Reshaping a Minibinder for a Thermaceae Helix-Turn-Helix Protein

A histidine on a target loop meets an asparagine, a glutamate and an aspartate from one binder helix. The target is a helix-turn-helix domain-containing protein from Thermaceae, and its partner is an 88-residue minibinder.

Target sequence: MGNFRYIELSQEEDEQLRAIEQSPHMNKKVRLRSQMIRLSNQRWEMSRIAGYVGCHVRTVGAALNAWVSRKFEGLADRPQKGNRRKLHAEALQFMRDKLAEDRCWN

Starting binder: MERLKKLREELIKAYNEGRFDEAFDVVVEIIKELHKRYKRNRKVTAAIAVMIVQLLQFIYADSDEELREIIKNLIEDISKVIEELESQ

In silico complex, binder last:
């Protein structure tokens, strides 16, 4: 099961998260969650991450758990009541596949 | 490159007409084309990751104002990718 106290990122995942963290078009929560994950990959404990980012340790834990379970999909806020906009199932599946499979980006 | 530029024109038209769900579909096609043709380019694959997260934000957005802003930002990012590819 790997040690989930610290996130381990492939080189490609780290580069992708860095790009997301640095994008001016990401909302603040997405950027912070990306930063939390990258700091965990650098062996920062959750309490140190929380202090640096300025949030509760529980918030860091939630972000790391979301990454472990959903990877990039875990970065985005999921509202309690979902967006009801009509979207093509094919497009959603494509995004899920690309976000879940690191080697597809090479 | 011709197809990317045509898709970008379609994206801008949908955006200007306020048809954001259609714009979303066009962005997906742009990402597919970028992946198909430029998957070995690390700058492009990083840009695709950024764009995919922006699309997730679109799916979870609560208002048309948020949707408009997200598509506007995607147009900017796609334009930068195309300019970068033309300079290579």
């Amino acid at each position: 099961m790997g040690n989930f106290r610290y996130i381990e990122l492939s080189q490609e995942e780290d580069e992708q998260l860095r790009a997301i963290e640095q994008s001016p078009h990401m909302n603040k929560k997405v950027r912070l969650r990306s930063q939390m994950i990258r700091l965990s990959n650098q062996r920062w404990e959750m309490s140190r991450i929380a202090g640096y980012v300025g949030c509760h340790v529980r918030t860091v834990g939630a972000a790391l758990n979301a990454w472990v379970s959903r990877k990039f999909e875990g970065l985005a806020d999921r509202p309690q009541k979902g967006n009801r906009r009509k979207l093509h199932a094919e497009a959603l599946q494509f995004m899920r596949d690309k976000l879940a499979e690191d080697r597809c980006w090479n | 490159m011709e197809r990317l530029k045509k898709l970008r024109e379609e994206l801008i038209k949908a955006y200007n007409e306020g048809r954001f769900d259609e714009a979303f579909d066009v962005v997906v096609e742009i990402i597919k084309e970028l992946h198909k043709r430029y998957k070995r380019n690390r700058k492009v694959t990083a840009a695709i990751a950024v764009m995919i997260v922006q699309l997730l934000q679109f799916i979870y957005a609560d208002s048309d104002e948020e949707l408009r802003e997200i598509i506007k930002n995607l147009i900017e990012d796609i334009s930068k990718v195309i300019e970068e590819l033309e300079s290579q």

All structures and binding changes here come from a model's assessment of each variant, not from measurement. Each trial makes substitutions in the parent, the best binder so far.

Trial 1. Binder A46 grazes target A19, Q54 rests on target M26, and E76 hydrogen-bonds to that histidine, target H25. What does A46G/Q54N/E76F do?

Prediction: The variant is a poorer predicted binder. It has no reliable pose, so contacts cannot explain why. Glycine may loosen helix 3, and phenylalanine cannot keep the hydrogen bond.

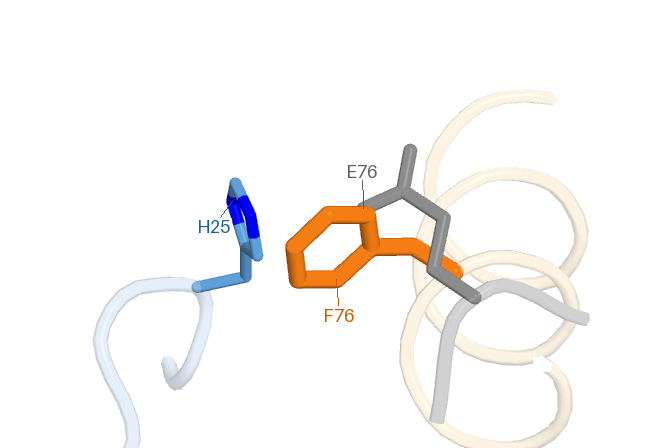
E76F beside target H25, with the old side chain gray, the new one orange and the target blue. In every panel, a dashed line is a polar contact in that particular model; the discussion ignores those that don't recur across predictions.

Trial 2. Binder Q54 and L55 lie against target M26 and M95, respectively. How does Q54M/L55K fare?

Prediction: The pair is predicted to diminish binding, and its placement is uncertain. A charged lysine beside methionine is a plausible cause, though neither substitution is tested alone.

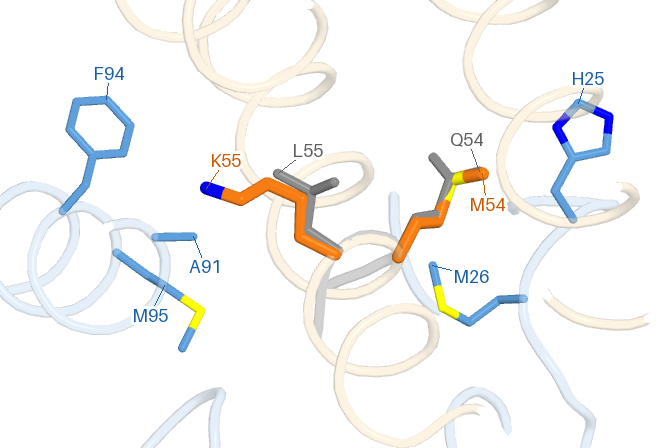
Q54M/L55K near target M26, F94 and M95.

Trial 3. Binder A49, in helix 3, touches target Q16. What follows from A49L?

Prediction: This is a far poorer predicted binder, with no dependable pose. Leucine probably needs more room than this close approach allows.

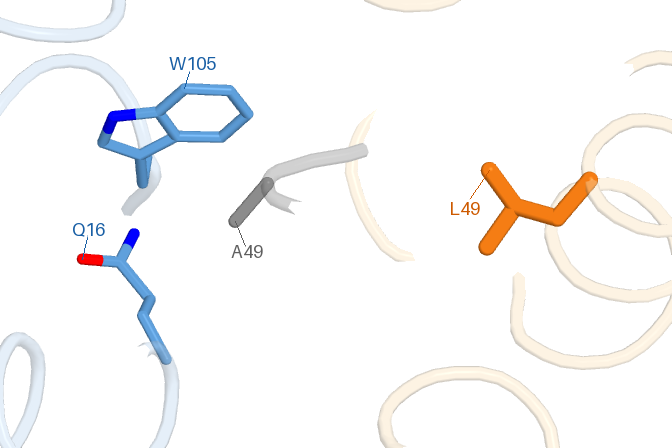
A49L laid onto the parent's pose, with target Q16 and W105.

Trial 4. Binder V50 sits against target A19, I20 and M26. What does V50R change?

Prediction: It is predicted to diminish binding greatly. No trustworthy pose emerges, but a long, charged side chain seems ill suited to this nonpolar patch.

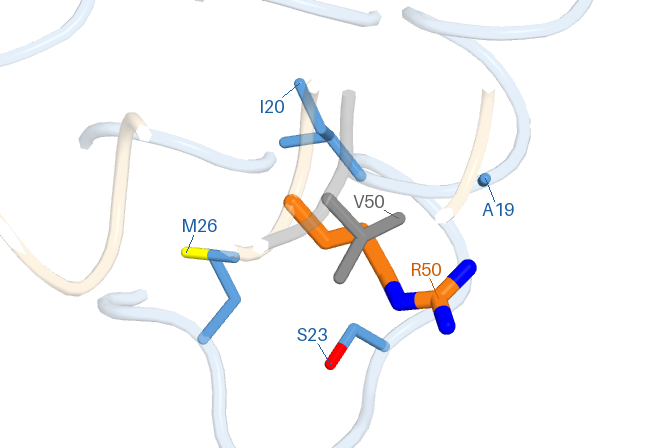
V50R among target A19, I20, S23 and M26.

Trial 5. In helix 4, binder L67 leans on target R85. What happens with L67W?

Prediction: Predicted binding is about the same, so the parent stays. Tryptophan lies against target R84 instead, apparently trading one arginine contact for a comparable one.

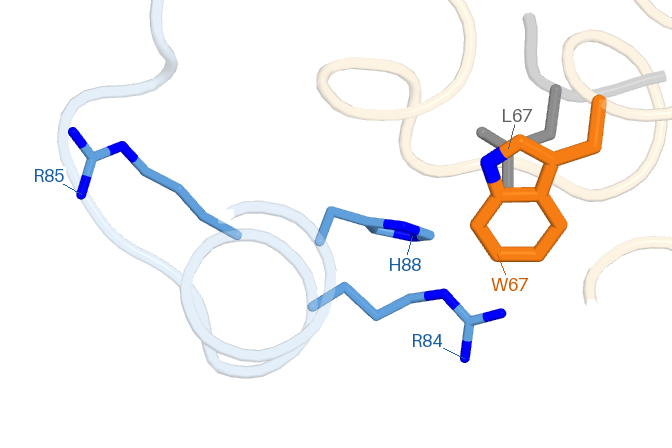
L67W with target R84, R85 and H88.

Trial 6. Binder H35 touches target K98 and C104, while Y60 covers target A76 through P79. How does H35D/Y60K compare?

Prediction: The variant is predicted to bind far more weakly and cannot be placed reliably. Exchanging rings for charged side chains may disturb either site, or both.

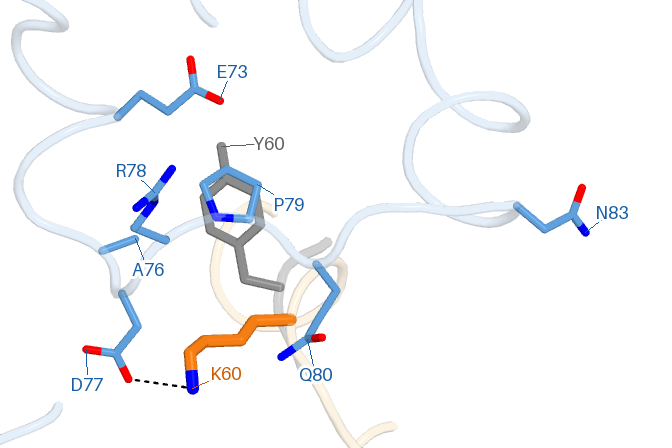
Y60K beside target E73 and A76 through Q80.

Trial 7. Binder D21 brushes target R85, Y60 spans target A76 through P79, and E76 hydrogen-bonds to target H25. What about D21A/Y60W/E76D?

Prediction: Together they are predicted to diminish binding. Binder D76 keeps the hydrogen bond, but A21 has no lasting contact and W60 reaches only target R78 and P79. Binder Q57 also loses its hydrogen bonds to target N27. Several small losses may add up.

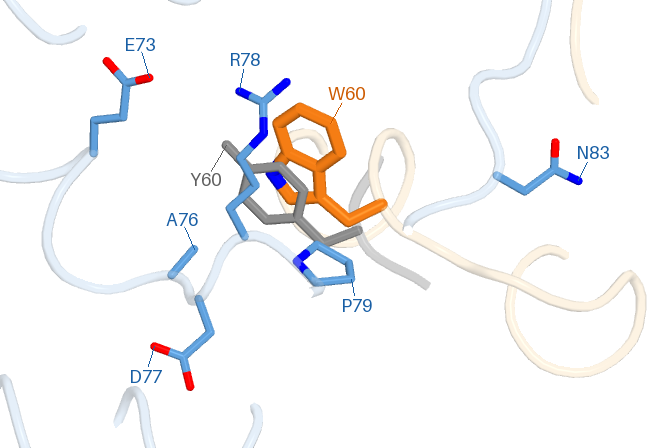
Y60W near target A76, D77, R78 and P79.

Trial 8. Binder D25 just reaches target H88, and V50 meets target A19, I20 and M26. What does D25N/V50E bring?

Prediction: The result is a poorer predicted binder with an uncertain pose. Charge on the nonpolar patch is again a suspect, although D25N may contribute.

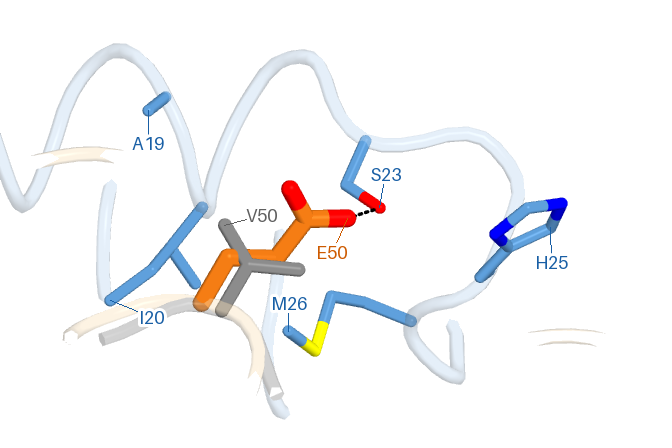
V50E with target A19, I20, S23 and M26.

Trial 9. Binder V50 occupies that same patch, and N73 touches target H25. How does V50I/N73L do?

Prediction: It is predicted to bind more weakly. Binder L73 still touches the histidine, but I50 trades target M26 for S23, and Q57 loses its bonds to target N27. Even one added carbon may alter the fit, though its effect is not isolated.

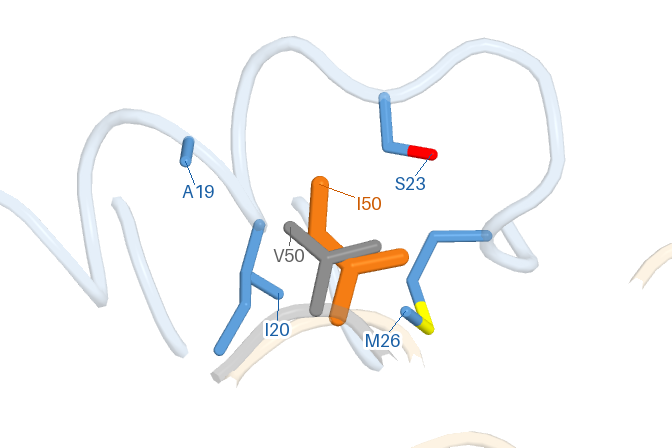
V50I beside target A19, I20, S23 and M26.

Trial 10. With binder V50 still on target A19, I20 and M26, what does V50L do alone?

Prediction: Leucine is predicted to diminish binding. It exchanges target A19 for S23, and binder V53 loses target I20. Alongside the arginine, glutamate and isoleucine variants, this suggests that the patch prefers something both nonpolar and compact.

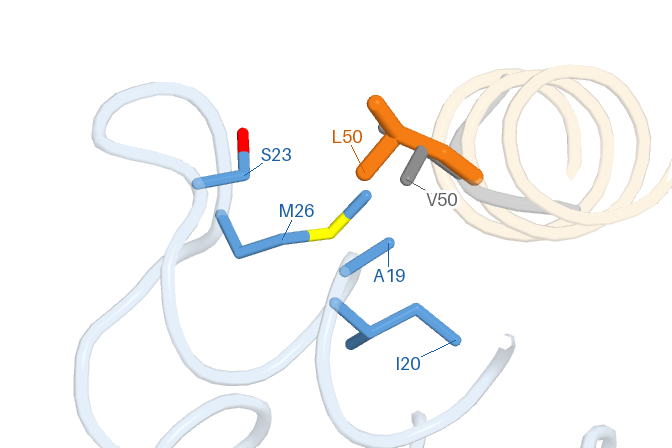
V50L among target A19, I20, S23 and M26.

Trial 11. Along helix 3, binder R42 forms a salt bridge with target E15, T45 touches target W105, and L56 meets target E73 and A76. What comes of R42L/T45N/L56F?

Prediction: The trio is predicted to boost binding and becomes the parent. Binder L42 has no stable contact, N45 hydrogen-bonds to target E12, and F56 lies against target E73, L92, M95 and R96. The ring's broader packing may outweigh losing the salt bridge and binder Q57's hydrogen bonds, but credit belongs to the set.

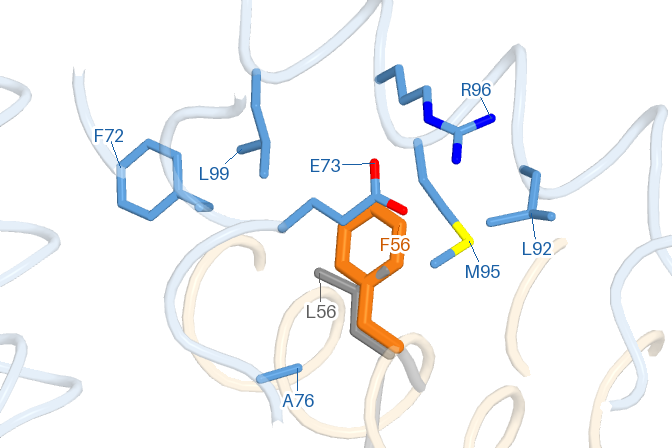
L56F with target E73, A76, L92, M95 and R96.

Trial 12. Binder R40, in a loop, has no regular target partner. Binder Y60 now hydrogen-bonds to target E73 and touches target A76, D77 and P79. What does R40K/Y60A do?

Prediction: This variant is predicted to bind more tightly and is carried forward. Binder K40 stays free and A60 touches only target D77, while Q57 regains its bonds to target N27 and meets target V30. Removing the ring may let the helix settle, although R40K could also matter.

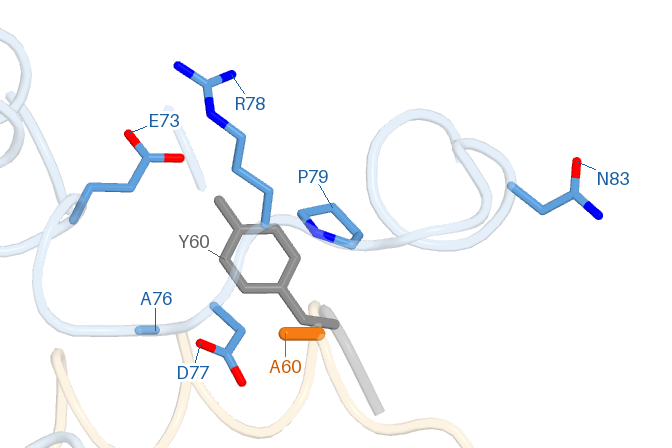
Y60A near target E73, A76, D77 and P79.

Trial 13. Binder D25, in helix 2, now hydrogen-bonds to target H88. How does D25P fare?

Prediction: Predicted binding is essentially unchanged, and the parent stays. Proline only skims target H88, and binder D21 stops packing there. These contacts seem dispensable, and proline's usual strain on a helix brings no evident penalty.

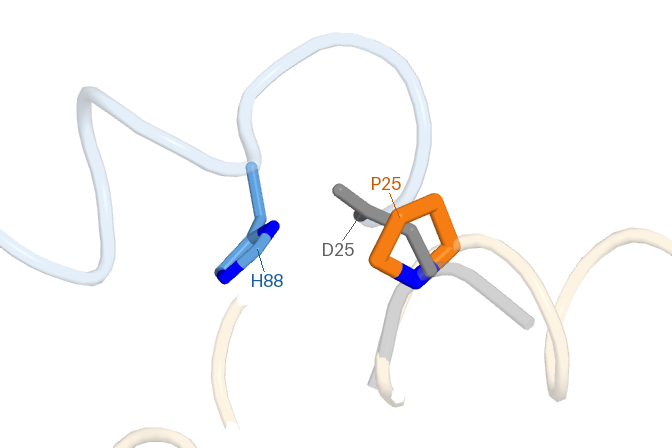
D25P beside target H88.

Trial 14. Binder A49 touches target Q16, while Q57 hydrogen-bonds to target N27 and rests on target V30. What follows from A49Y/Q57L?

Prediction: The pair makes a poorer predicted binder. Binder Y49 adds target F72, L99 and a hydrogen bond to target D102, while L57 meets target N27, V30 and A76 without hydrogen bonding. Binder N45, V50 and V53 all lose interactions, so bulk at position 49 may displace the helix, consistent with A49L.

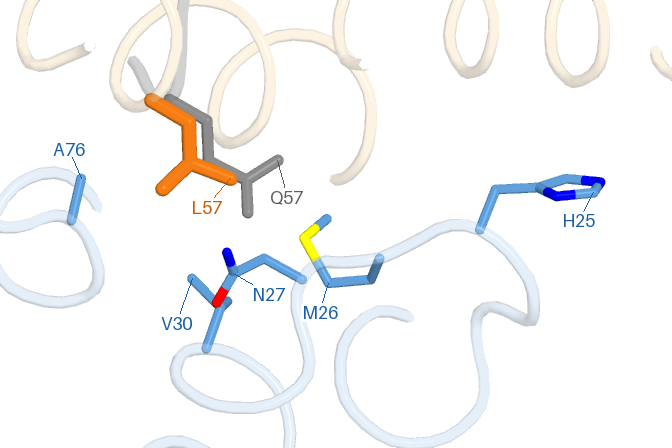
Q57L with target N27, V30 and A76.

Trial 15. Binder E76 lies against target H25 and hydrogen-bonds to it. What does the charge reversal E76K do?

Prediction: It leaves predicted binding about level and is not kept. Lysine touches the histidine without the bond, and binder Q57 loses its bonds to target N27. A new hydrogen bond from binder N73 to the target H25 backbone may compensate.

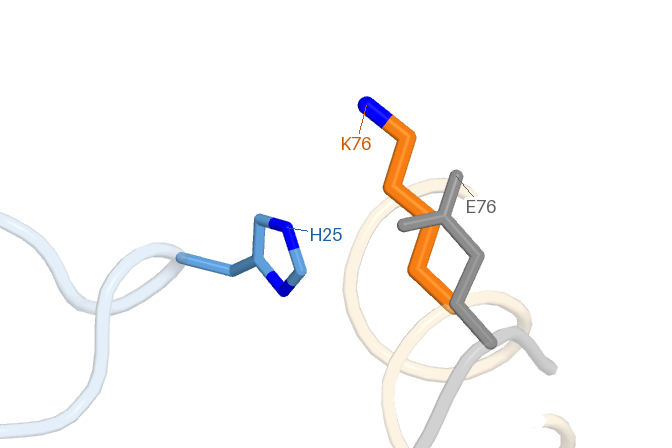
E76K next to target H25.

Trial 16. Binder A46 makes only glancing contact with target A19. What happens with A46L?

Prediction: The variant is a better predicted binder and becomes the parent. Leucine reaches target E15, Q16 and A19, probably filling space that alanine leaves empty. The gain comes despite losses elsewhere, including binder N45's bond to target E12.

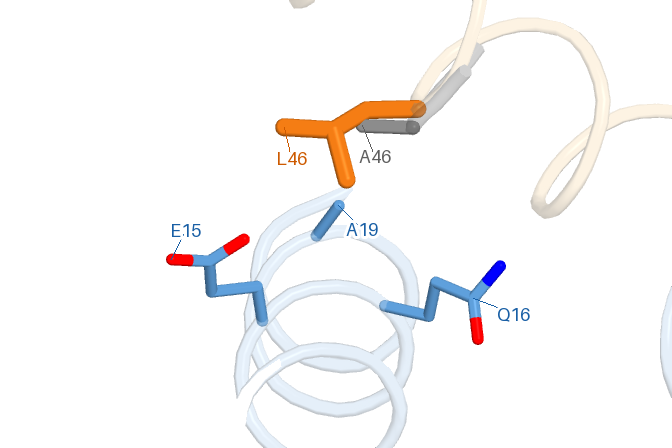
A46L among target E15, Q16 and A19.

Trial 17. Binder V28 sits on target A91 and F94, and the binder's loop residue D62 grazes target Q80. How does V28L/D62Y compare?

Prediction: These substitutions are predicted to diminish binding. Binder L28 adds target M95, but Y62 finds no steady partner, and D21 loses its interactions with target R84, L87 and H88, including a salt bridge. The larger leucine may nudge helix 2 away, though either substitution could be responsible.

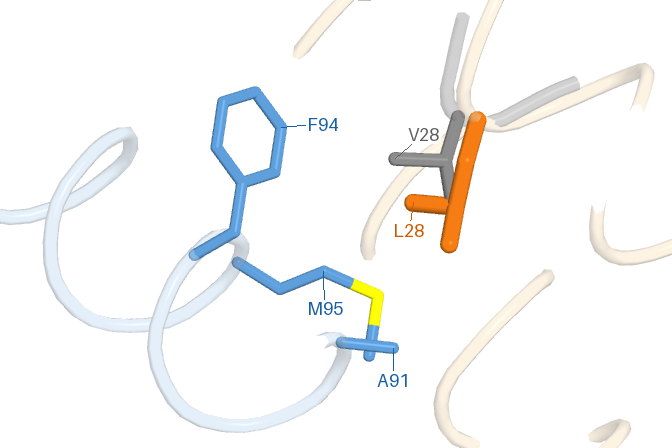
V28L beside target A91, F94 and M95.

Trial 18. Binder H35, in helix 2, rests against target K98. What does H35N change?

Prediction: It is predicted to boost binding, giving a new parent. Asparagine keeps the contact and adds a hydrogen bond, probably because its amide oxygen suits lysine's charged tip. Nearby, the binder K39 backbone bonds to target R103, and L42 meets target W105.

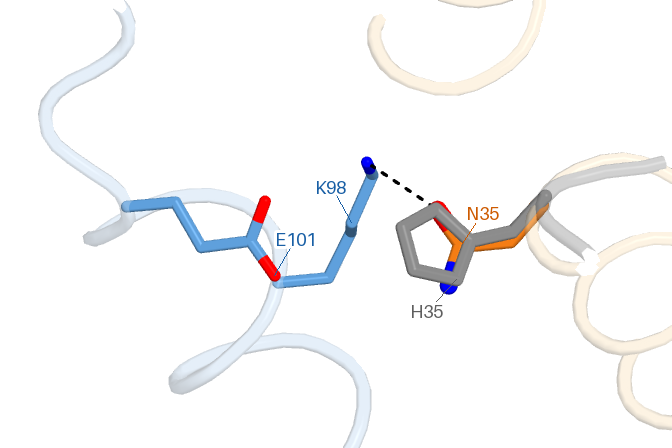
H35N with target K98 and E101.

Trial 19. Binder F56 contacts target F72, E73, L92 and M95, Q57 touches target V30 and A76, and A60 meets target D77. What about F56W/Q57E/A60Y?

Prediction: The variant is predicted to bind far more weakly. Binder W56 trades target L92 for R96 and L99, E57 hydrogen-bonds to target N27, and Y60 to target E73, while V53 loses target L75. The contacts do not explain so large a drop, though two enlarged side chains a turn apart may crowd the interface.

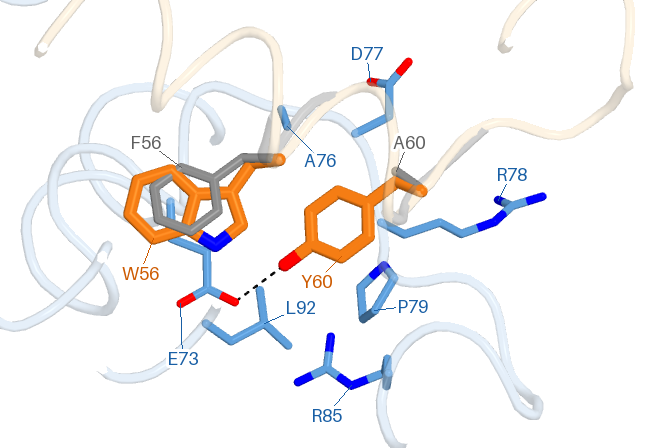
F56W/A60Y near target E73, A76 through P79, and L92.

The best design comes from trial 18. It carries H35N/R40K/R42L/T45N/A46L/L56F/Y60A and is a far better predicted binder than the start, with a confidently modelled interface.

Final binder: MERLKKLREELIKAYNEGRFDEAFDVVVEIIKELNKRYKKNLKVNLAIAVMIVQLFQFIAADSDEELREIIKNLIEDISKVIEELESQ

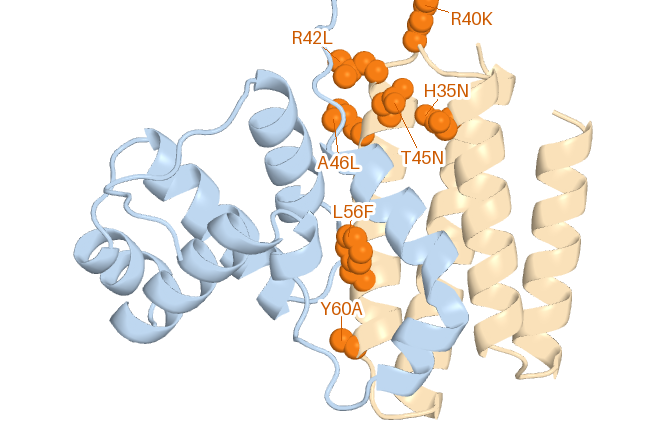
The final complex, with the target pale blue, the binder pale orange and side chains that differ from the start as orange spheres.

For this target, the predictions favor a largely nonpolar face on binder helix 3, sized position by position. Leucine suits position 46, against target E15 and Q16, while alanine suits 49 and valine suits 50. Binder I52, V53, L55 and I59 cover hydrophobic residues including target I20, F72, L92 and M95. Phenylalanine at 56 and alanine at 60 belong to favored combinations, though neither is tested alone.

Polar partners flank this face. Binder N35 and N45 hydrogen-bond to target K98, binder D21 pairs with target R84, and binder E76 and D77 bond to target H25. Binder positions 25, 67 and 76 each tolerate a very different side chain.

The predictions disfavor bulk at binder position 49 and added size or charge at 50. Less certainly, they argue against lysine at 55 or 60 and large rings at both 56 and 60. Extra contacts alone do not ensure tighter predicted binding: a larger side chain seems to help only where the target leaves room.